The target is bacterial pyridoxine/pyridoxamine 5'-phosphate oxidase.

Target sequence: MSQIRRIDYHCGPLTESDLAPDPLAQFRAWLDEANDAGIEEPNAMAMASVDASGMPHVRTLLCKEVTAAGFIFFTNYESDKARQIEQNPQVGLCFHWQPMHRQIHVAGIAQRLPAAESDEYFATRPREAQLGAWSSQQSQVIADREHLRKRLSEVGRTYPDQVPRPENWGGYLVRPEVVEFWQGQPSRLHDRLRFVRTGEGNLDDRAAWQVQRLAP

Starting minibinder sequence: SYRFDFRRLVDSLDEAVDIMKRRFPDDDDGMFVKRKDTGKEYWLVFDDNGNVLVFDLDTDELVR

In silico complex, binder last:
Amino acid sequence: MSQIRRIDYHCGPLTESDLAPDPLAQFRAWLDEANDAGIEEPNAMAMASVDASGMPHVRTLLCKEVTAAGFIFFTNYESDKARQIEQNPQVGLCFHWQPMHRQIHVAGIAQRLPAAESDEYFATRPREAQLGAWSSQQSQVIADREHLRKRLSEVGRTYPDQVPRPENWGGYLVRPEVVEFWQGQPSRLHDRLRFVRTGEGNLDDRAAWQVQRLAP
Amino acid sequence: SYRFDFRRLVDSLDEAVDIMKRRFPDDDDGMFVKRKDTGKEYWLVFDDNGNVLVFDLDTDELVR
Repeated sequence: MSQIRRIDYHCGPLTESDLAPDPLAQFRAWLDEANDAGIEEPNAMAMASVDASGMPHVRTLLCKEVTAAGFIFFTNYESDKARQIEQNPQVGLCFHWQPMHRQIHVAGIAQRLPAAESDEYFATRPREAQLGAWSSQQSQVIADREHLRKRLSEVGRTYPDQVPRPENWGGYLVRPEVVEFWQGQPSRLHDRLRFVRTGEGNLDDRAAWQVQRLAP
Repeated sequence: SYRFDFRRLVDSLDEAVDIMKRRFPDDDDGMFVKRKDTGKEYWLVFDDNGNVLVFDLDTDELVR
């Protein structure tokens, strides 16, 4: 009979008194701990979206930025996930750091970033990534690699200095309504502490959030 | 604000392609990797057909 094995990187209790004053500070503290623990792609998140029929869809994305306003990722605005968000902006996010027995759950509303903010992020990407965003928008394939290389060259010649953001590529901001921090415990009495939005302020505004403990 | 700038360390480009396909098949922005043995950095992205393209960040060349 094999023994149920628990991962040795167990973090201590998550208590109300140890909780950061706002969800942004708490997220940053846990992200710092995840980085120190060597969590690979700690910004990987499952995102749930709902299509026009009410059917949920889930996929893993890389969160690219967290601001006081919320969680940001970038995508093709013509993708299935973007079409779902445009019809129903309610989304769920889950960061799962299994070796630490931690999860962060977000329920929120997704909205496109303003074009200028998407432009700003796009400009920070290496040139190769920028050219790739243009190249993934086509087309007929004769020899995939050779055709792609020709397309990249064409875009590169068109834009020898700055590469503009394609109109169908950009960011979404998920503005949270709920941010839950989940800490697994050996006792199975897991700590679940939620920040629930009660006001209009951002993630760094303590007054906009109420803390609740949930049953394990 | 916190902007993620993560480079996945890999033993090979085959490993990097496998990670991209298994973990991030729906990501549209791409993933950066760094080979442990050479320190060279690459950018991975899906093409419209679901193939993983690999770009050498130093030479701008498509290597896969």

Nothing here rests on measurement; every structure and outcome is a prediction.

## Round 1: L53F

Binder Leu53, on strand 4, rests against target Leu148. Following L53F, predicted binding to the target is essentially unaltered. Phe53 meets the same leucine, while binder Asp48 loses touch with target Ser136. Either hydrophobic side chain seems to serve, and the starting design stays.

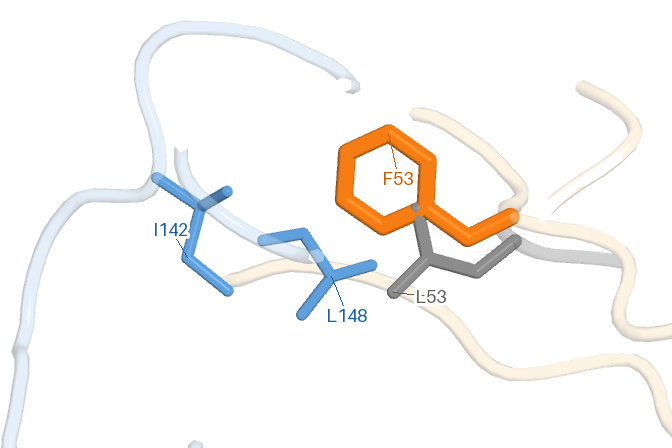
L53F beside target Ile142 and Leu148, with the old side chain gray, the new one orange and target residues blue. Dashes in these pictures mark polar contacts in a single prediction; a bond that most other predictions lack is treated as absent in the text.

## Round 2: D29P

Binder Asp29, in a loop, forms salt bridges with target Lys64 and Arg125, hydrogen bonds to Tyr121 and lies against Phe74 and Trp169. Its backbone also bonds to Arg125.

What D29P produces in the prediction is much weaker binding, and Asp29 stays. The variant cannot be placed reliably on the target. Proline lacks both the carboxylate and the backbone NH, and it restricts loop shape, any of which could explain the loss.

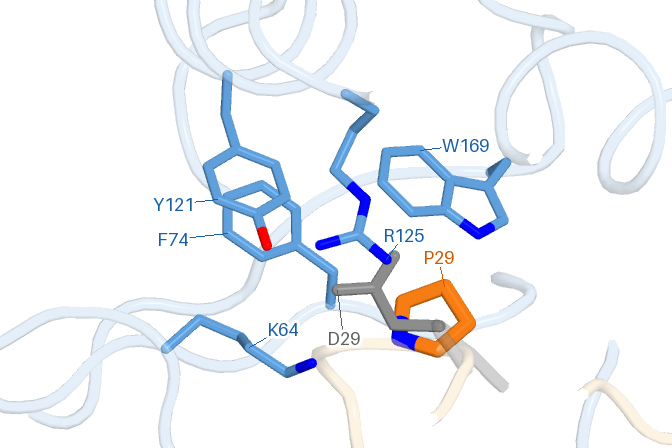
D29P laid onto the earlier design's pose, with target Lys64, Phe74, Tyr121, Arg125 and Trp169.

## Round 3: F4L

Binder Phe4, in the N-terminal loop, touches target Phe27, Leu31, Asn43 and Cys63 through Val66, and pairs backbone to backbone with Lys64. With F4L in place, predicted binding rises sharply, making this the best design so far.

Leu4 gives up target Phe27 and Val66 but adds a backbone hydrogen bond to Asn43. Binder Phe6 shifts from target Glu40 and Glu41 toward Leu31 and Asn35, and binder Tyr2 reaches target Arg28. The smaller side chain probably lets the whole segment settle better.

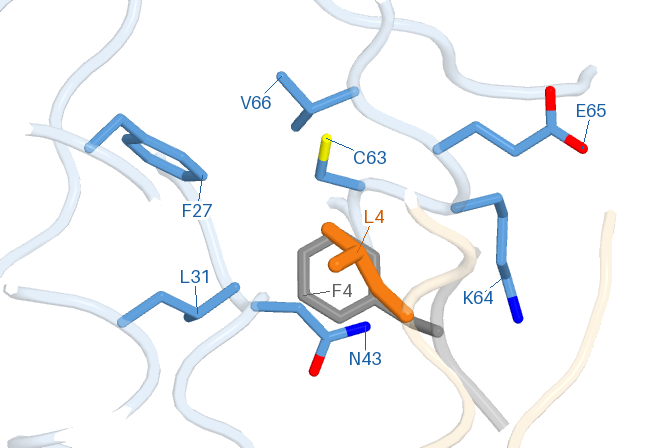
F4L among target Phe27, Leu31, Asn43 and Cys63 through Val66.

## Round 4: D27G and L62F

Both replacements fall in loops. Binder Asp27 hydrogen bonds to the backbone of target Leu62, while the binder's own Leu62 touches target Leu148 and Arg149, with a backbone bond to the latter.

Against the target, this form is predicted to perform far worse than the best design so far, and it is dropped. No dependable pose emerges. Glycine may loosen its loop or phenylalanine may crowd the target helix, but their effects cannot be separated.

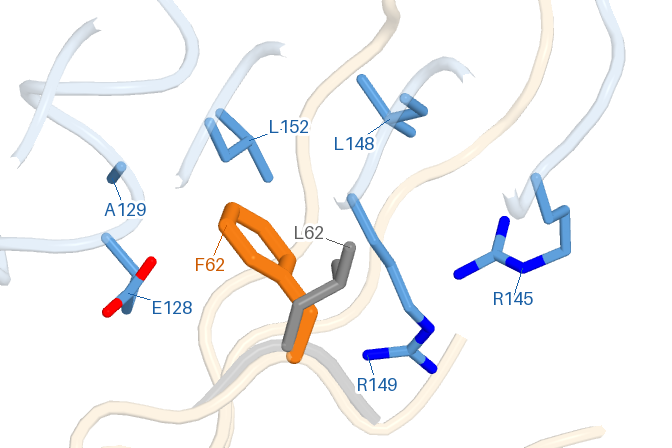
Binder L62F laid onto the earlier design's pose, near target Glu128, Arg145, Leu148, Arg149 and Leu152.

## Round 5: W43F

Binder Trp43, on strand 3, lies against target Arg125 and Ala129. The W43F variant, set against the best design so far, is predicted to be a much weaker binder, so Trp43 stays.

Phe43 retains only Ala129. Binder Arg23 also loses its bond to target Glu40, and binder Met31 leaves target Glu41. The larger indole is probably needed to span this patch.

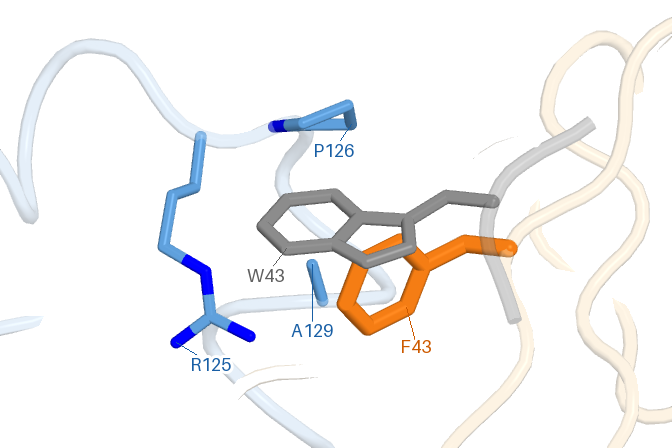
W43F with target Arg125, Pro126 and Ala129.

## Round 6: L4V

Binder Leu4 contacts target Leu31, Asn43 and Cys63 through Glu65, with backbone bonds to Asn43 and Lys64. Following L4V, computed binding is greatly reduced, and Leu4 stays.

Val4 has the same neighbours but loses the bond to Asn43. Being shorter and branched close to the backbone, valine may fill the site less well.

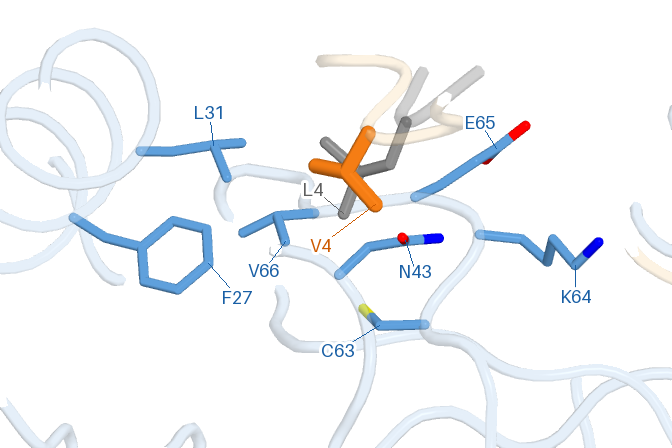
L4V among target Phe27, Leu31, Asn43 and Cys63 through Val66.

## Round 7: R8S and R23H

Binder Arg8, on strand 1, forms salt bridges with target Glu40 and Glu41. Binder Arg23, on the helix, pairs with Glu41 and bonds to the backbone of Glu40. What R8S and R23H produce is much weaker predicted binding, and both arginines stay.

Ser8 hydrogen bonds to target Glu41, and His23 only grazes target Thr60. Losing the salt bridges to this acidic loop is the likely cause, though each replacement's share is unknown.

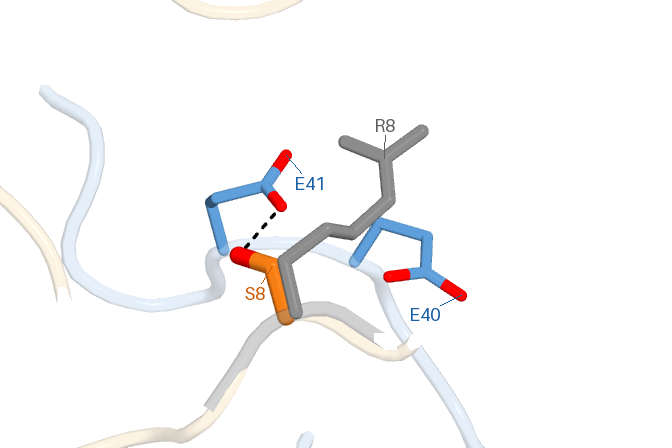
R8S beside target Glu40 and Glu41.

## Round 8: D26W

Binder Asp26, in a loop, sits against target Arg59 and bonds through its backbone to target Lys81. With D26W in place, modelled binding falls steeply, so Asp26 stays.

Trp26 finds no lasting contact, and binder Asp27 trades its bond to target Leu62 for a salt bridge with Lys81. A small acid seems to suit these basic surroundings better than a bulky ring.

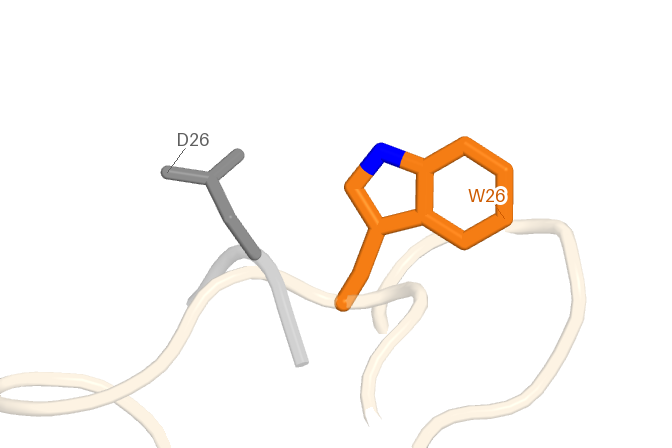
D26W with the old binder laid onto the new pose and no target residue close enough to draw.

## Round 9: F6N

Binder Phe6, in the N-terminal loop, nestles among target Leu31, Asn35, Pro42 and Asn43. Against the target, the F6N form is expected to perform far worse than the best design so far, and it is set aside.

Asn6 merely brushes Asn43. A small polar amide probably leaves bare the surface that the ring covered.

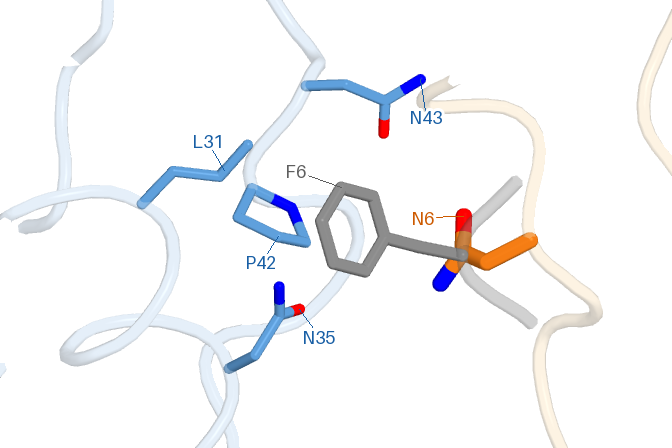
F6N with target Leu31, Asn35, Pro42 and Asn43.

## Round 10: D28Q and F55R

Binder loop residue Asp28 forms a salt bridge with target Lys81 and hydrogen bonds with Thr75, Asn76 and Trp169. Binder Phe55, on strand 4, leans on target Glu128. The double variant, set against the best design so far, is a much weaker binder in the prediction and is discarded.

Gln28 keeps the hydrogen bonds but meets Lys81 without a charge. Arg55 still touches Glu128 and bonds to its backbone. The lost salt bridge may matter, as may the lost ring; neither is tested alone.

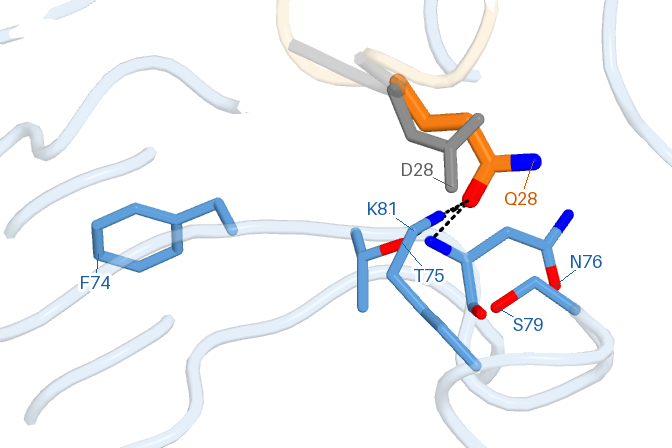
D28Q with target Phe74, Thr75, Asn76, Ser79 and Lys81.

## Round 11: D26L and D60N

Binder Asp26 contacts target Arg59 and Lys81, while binder Asp60, in the C-terminal loop, skims target Arg127 and Glu128. Following D26L and D60N, predicted binding is greatly reduced, and neither is kept.

Leu26 moves to target Thr60 and Leu62, and Asn60 settles against Arg127 and Glu128. Binder Phe24 loses target Glu41 and Ala44. As with D26W, the loop around position 26 appears disturbed, although D60N may contribute.

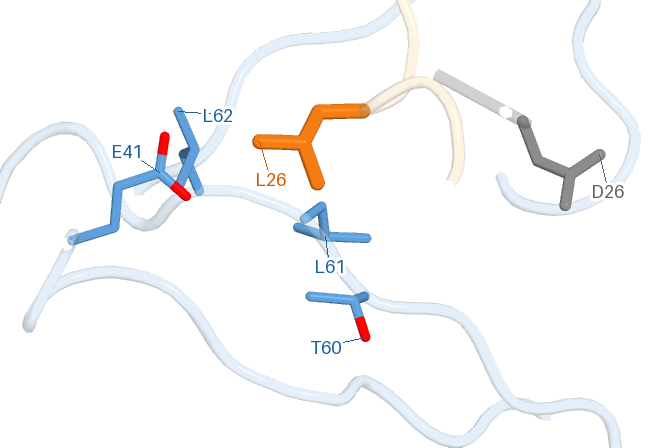
D26L with the old binder laid onto the new pose, near target Glu41, Thr60, Leu61 and Leu62.

## Round 12: F6L and V45I

Binder Phe6 covers target Leu31, Asn35, Pro42 and Asn43; binder Val45, on strand 3, has no consistent target partner. What F6L and V45I produce is much weaker computed binding, so both are dropped.

Leu6 holds only Pro42, and Ile45 just reaches target Arg125. Together with F6N, this suggests that position 6 needs the ring's breadth as well as its hydrophobicity, though V45I could share the blame.

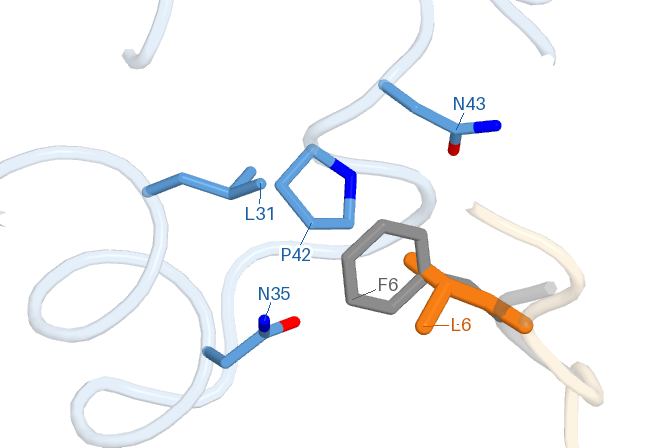
F6L with target Leu31, Asn35, Pro42 and Asn43.

## Round 13: M31F

Binder Met31, on strand 2, touches target Glu41. With M31F in place, predicted binding falls, and the best design so far is unchanged.

Phe31 keeps Glu41 and adds target Leu62, while binder Leu4 loses target Glu65. These contacts do not clearly explain the decline.

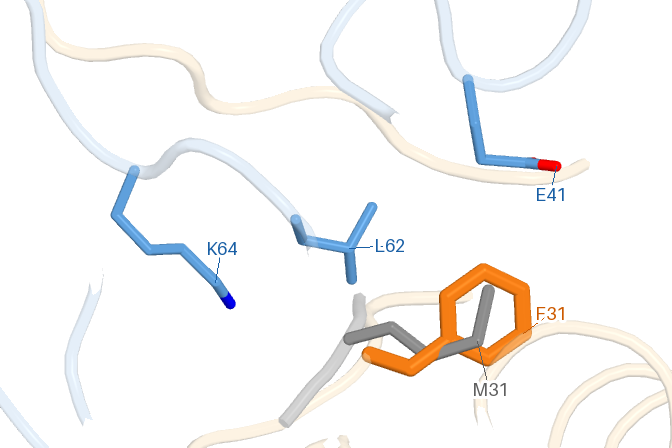
M31F with target Glu41, Leu62 and Lys64.

## Round 14: Y2M

Binder Tyr2, in the N-terminal loop, lies against target Arg28 and Leu31, hydrogen bonds to Asp32 and pairs backbones with Val66. Against the target, the Y2M form is predicted to perform better than the best design so far, and it is carried forward.

Met2 keeps the backbone pairing and fits against target Phe27, Arg28 and Val66. Binder Asp27 also gains contact with target Leu62. A flexible nonpolar chain may suit the Phe27 and Val66 patch enough to outweigh the lost bond to Asp32.

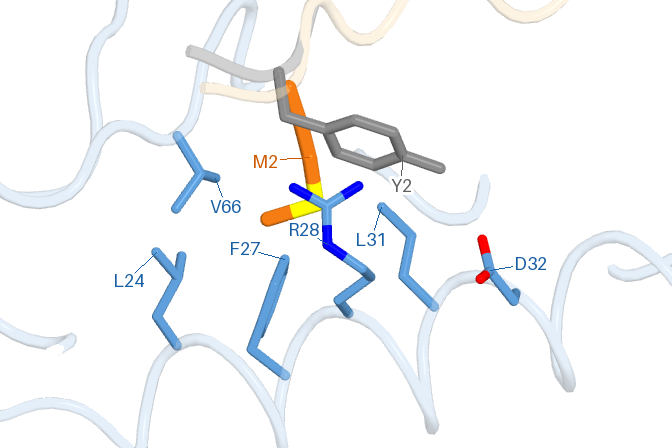
Y2M among target Leu24, Phe27, Arg28, Leu31, Asp32 and Val66.

## Round 15: L4V alongside Met2

Binder Leu4 now touches target Asn43, Cys63 and Lys64, with backbone bonds to Asn43 and Lys64. The L4V variant, set against the best design so far, is again predicted to be a much weaker binder, and Leu4 stays.

This time Val4 keeps those bonds and even adds target Leu31 and Glu65, so the bond lost in round 6 cannot explain both results. Valine's shape may be at fault, but the contacts do not settle it.

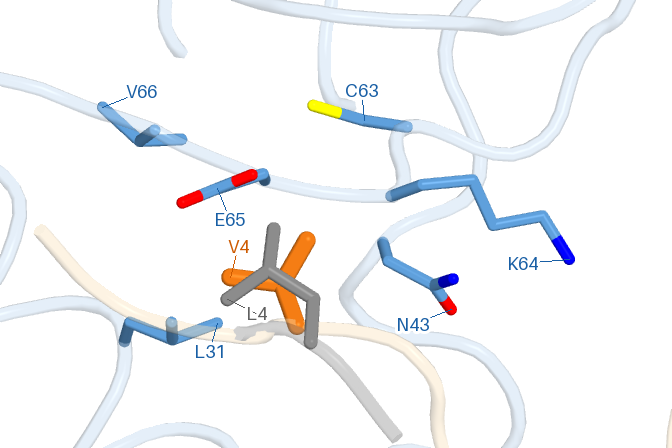
L4V with target Leu31, Asn43 and Cys63 through Val66.

## Round 16: R8M

Binder Arg8 pairs its charge with target Glu40 and Glu41. Following R8M, modelled binding is reduced, and Arg8 stays.

Met8 offers only a backbone bond to Glu41, and binder Arg23 loses its salt bridge there too. Methionine is long but neutral, which suggests that this position needs the positive charge.

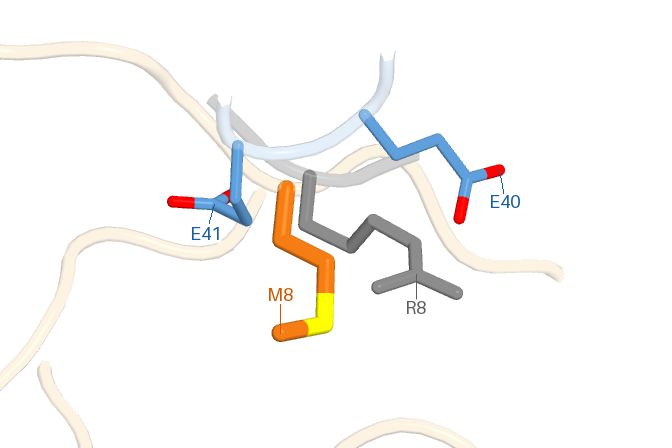
R8M beside target Glu40 and Glu41.

## Round 17: M31F and E61K

Binder Met31 touches target Glu41, while binder Glu61, in the C-terminal loop, makes no persistent contact. What M31F and E61K produce is tighter predicted binding, and both are kept.

Phe31 meets target Glu41 and Leu62, and Lys61 lies against target Glu128. Binder Asp60 exchanges a close approach of like charges with Glu128 for a bond between their backbones, and both it and binder Phe55 gain target Pro126.

Since M31F alone does worse in round 13, relief of charge repulsion by E61K is a plausible cause. However, that round predates Y2M, and E61K is never tried alone.

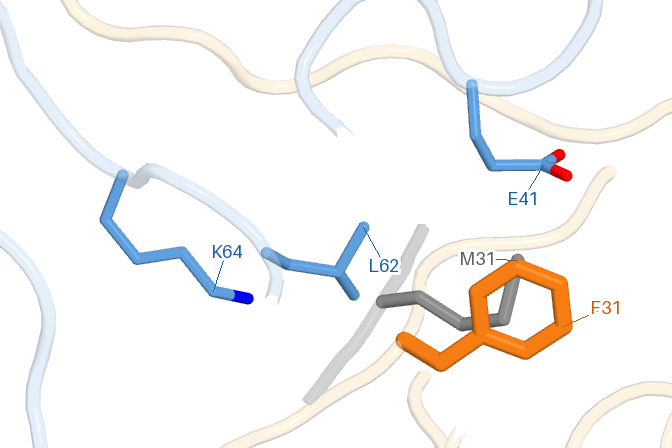
M31F with target Glu41, Leu62 and Lys64.

## The best design overall

The round 17 design carries Y2M, F4L, M31F and E61K. It is predicted to bind far better than the start, with a confidently modelled interface.

Final sequence: SMRLDFRRLVDSLDEAVDIMKRRFPDDDDGFFVKRKDTGKEYWLVFDDNGNVLVFDLDTDKLVR

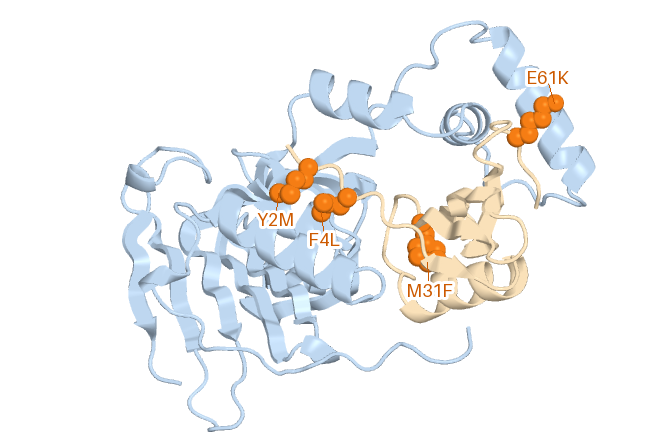
The final complex, with the target pale blue, the binder pale orange and side chains that differ from the start as orange spheres.

## What this target wants

At the binder's N-terminus, the predictions favor backbone pairing with target Lys64 and Val66, supported by nonpolar side chains of particular shapes: methionine at position 2, leucine at 4 and phenylalanine at 6. They also favor a broad ring at binder Trp43, across target Arg125 and Ala129, whereas position 53 accepts leucine or phenylalanine.

Elsewhere they favor complementary charges. Binder Arg8 and Arg23 face target Glu40 and Glu41, and the binder's aspartate loop at 26 to 29 sits among target Arg59, Lys64, Lys81 and Arg125. Binder Lys61, near target Glu128, is favored in combination with Phe31.

The predictions argue against valine or phenylalanine at binder position 4, smaller side chains at 6 or 43, a neutral residue at 8, bulky hydrophobic residues at 26 and proline at 29.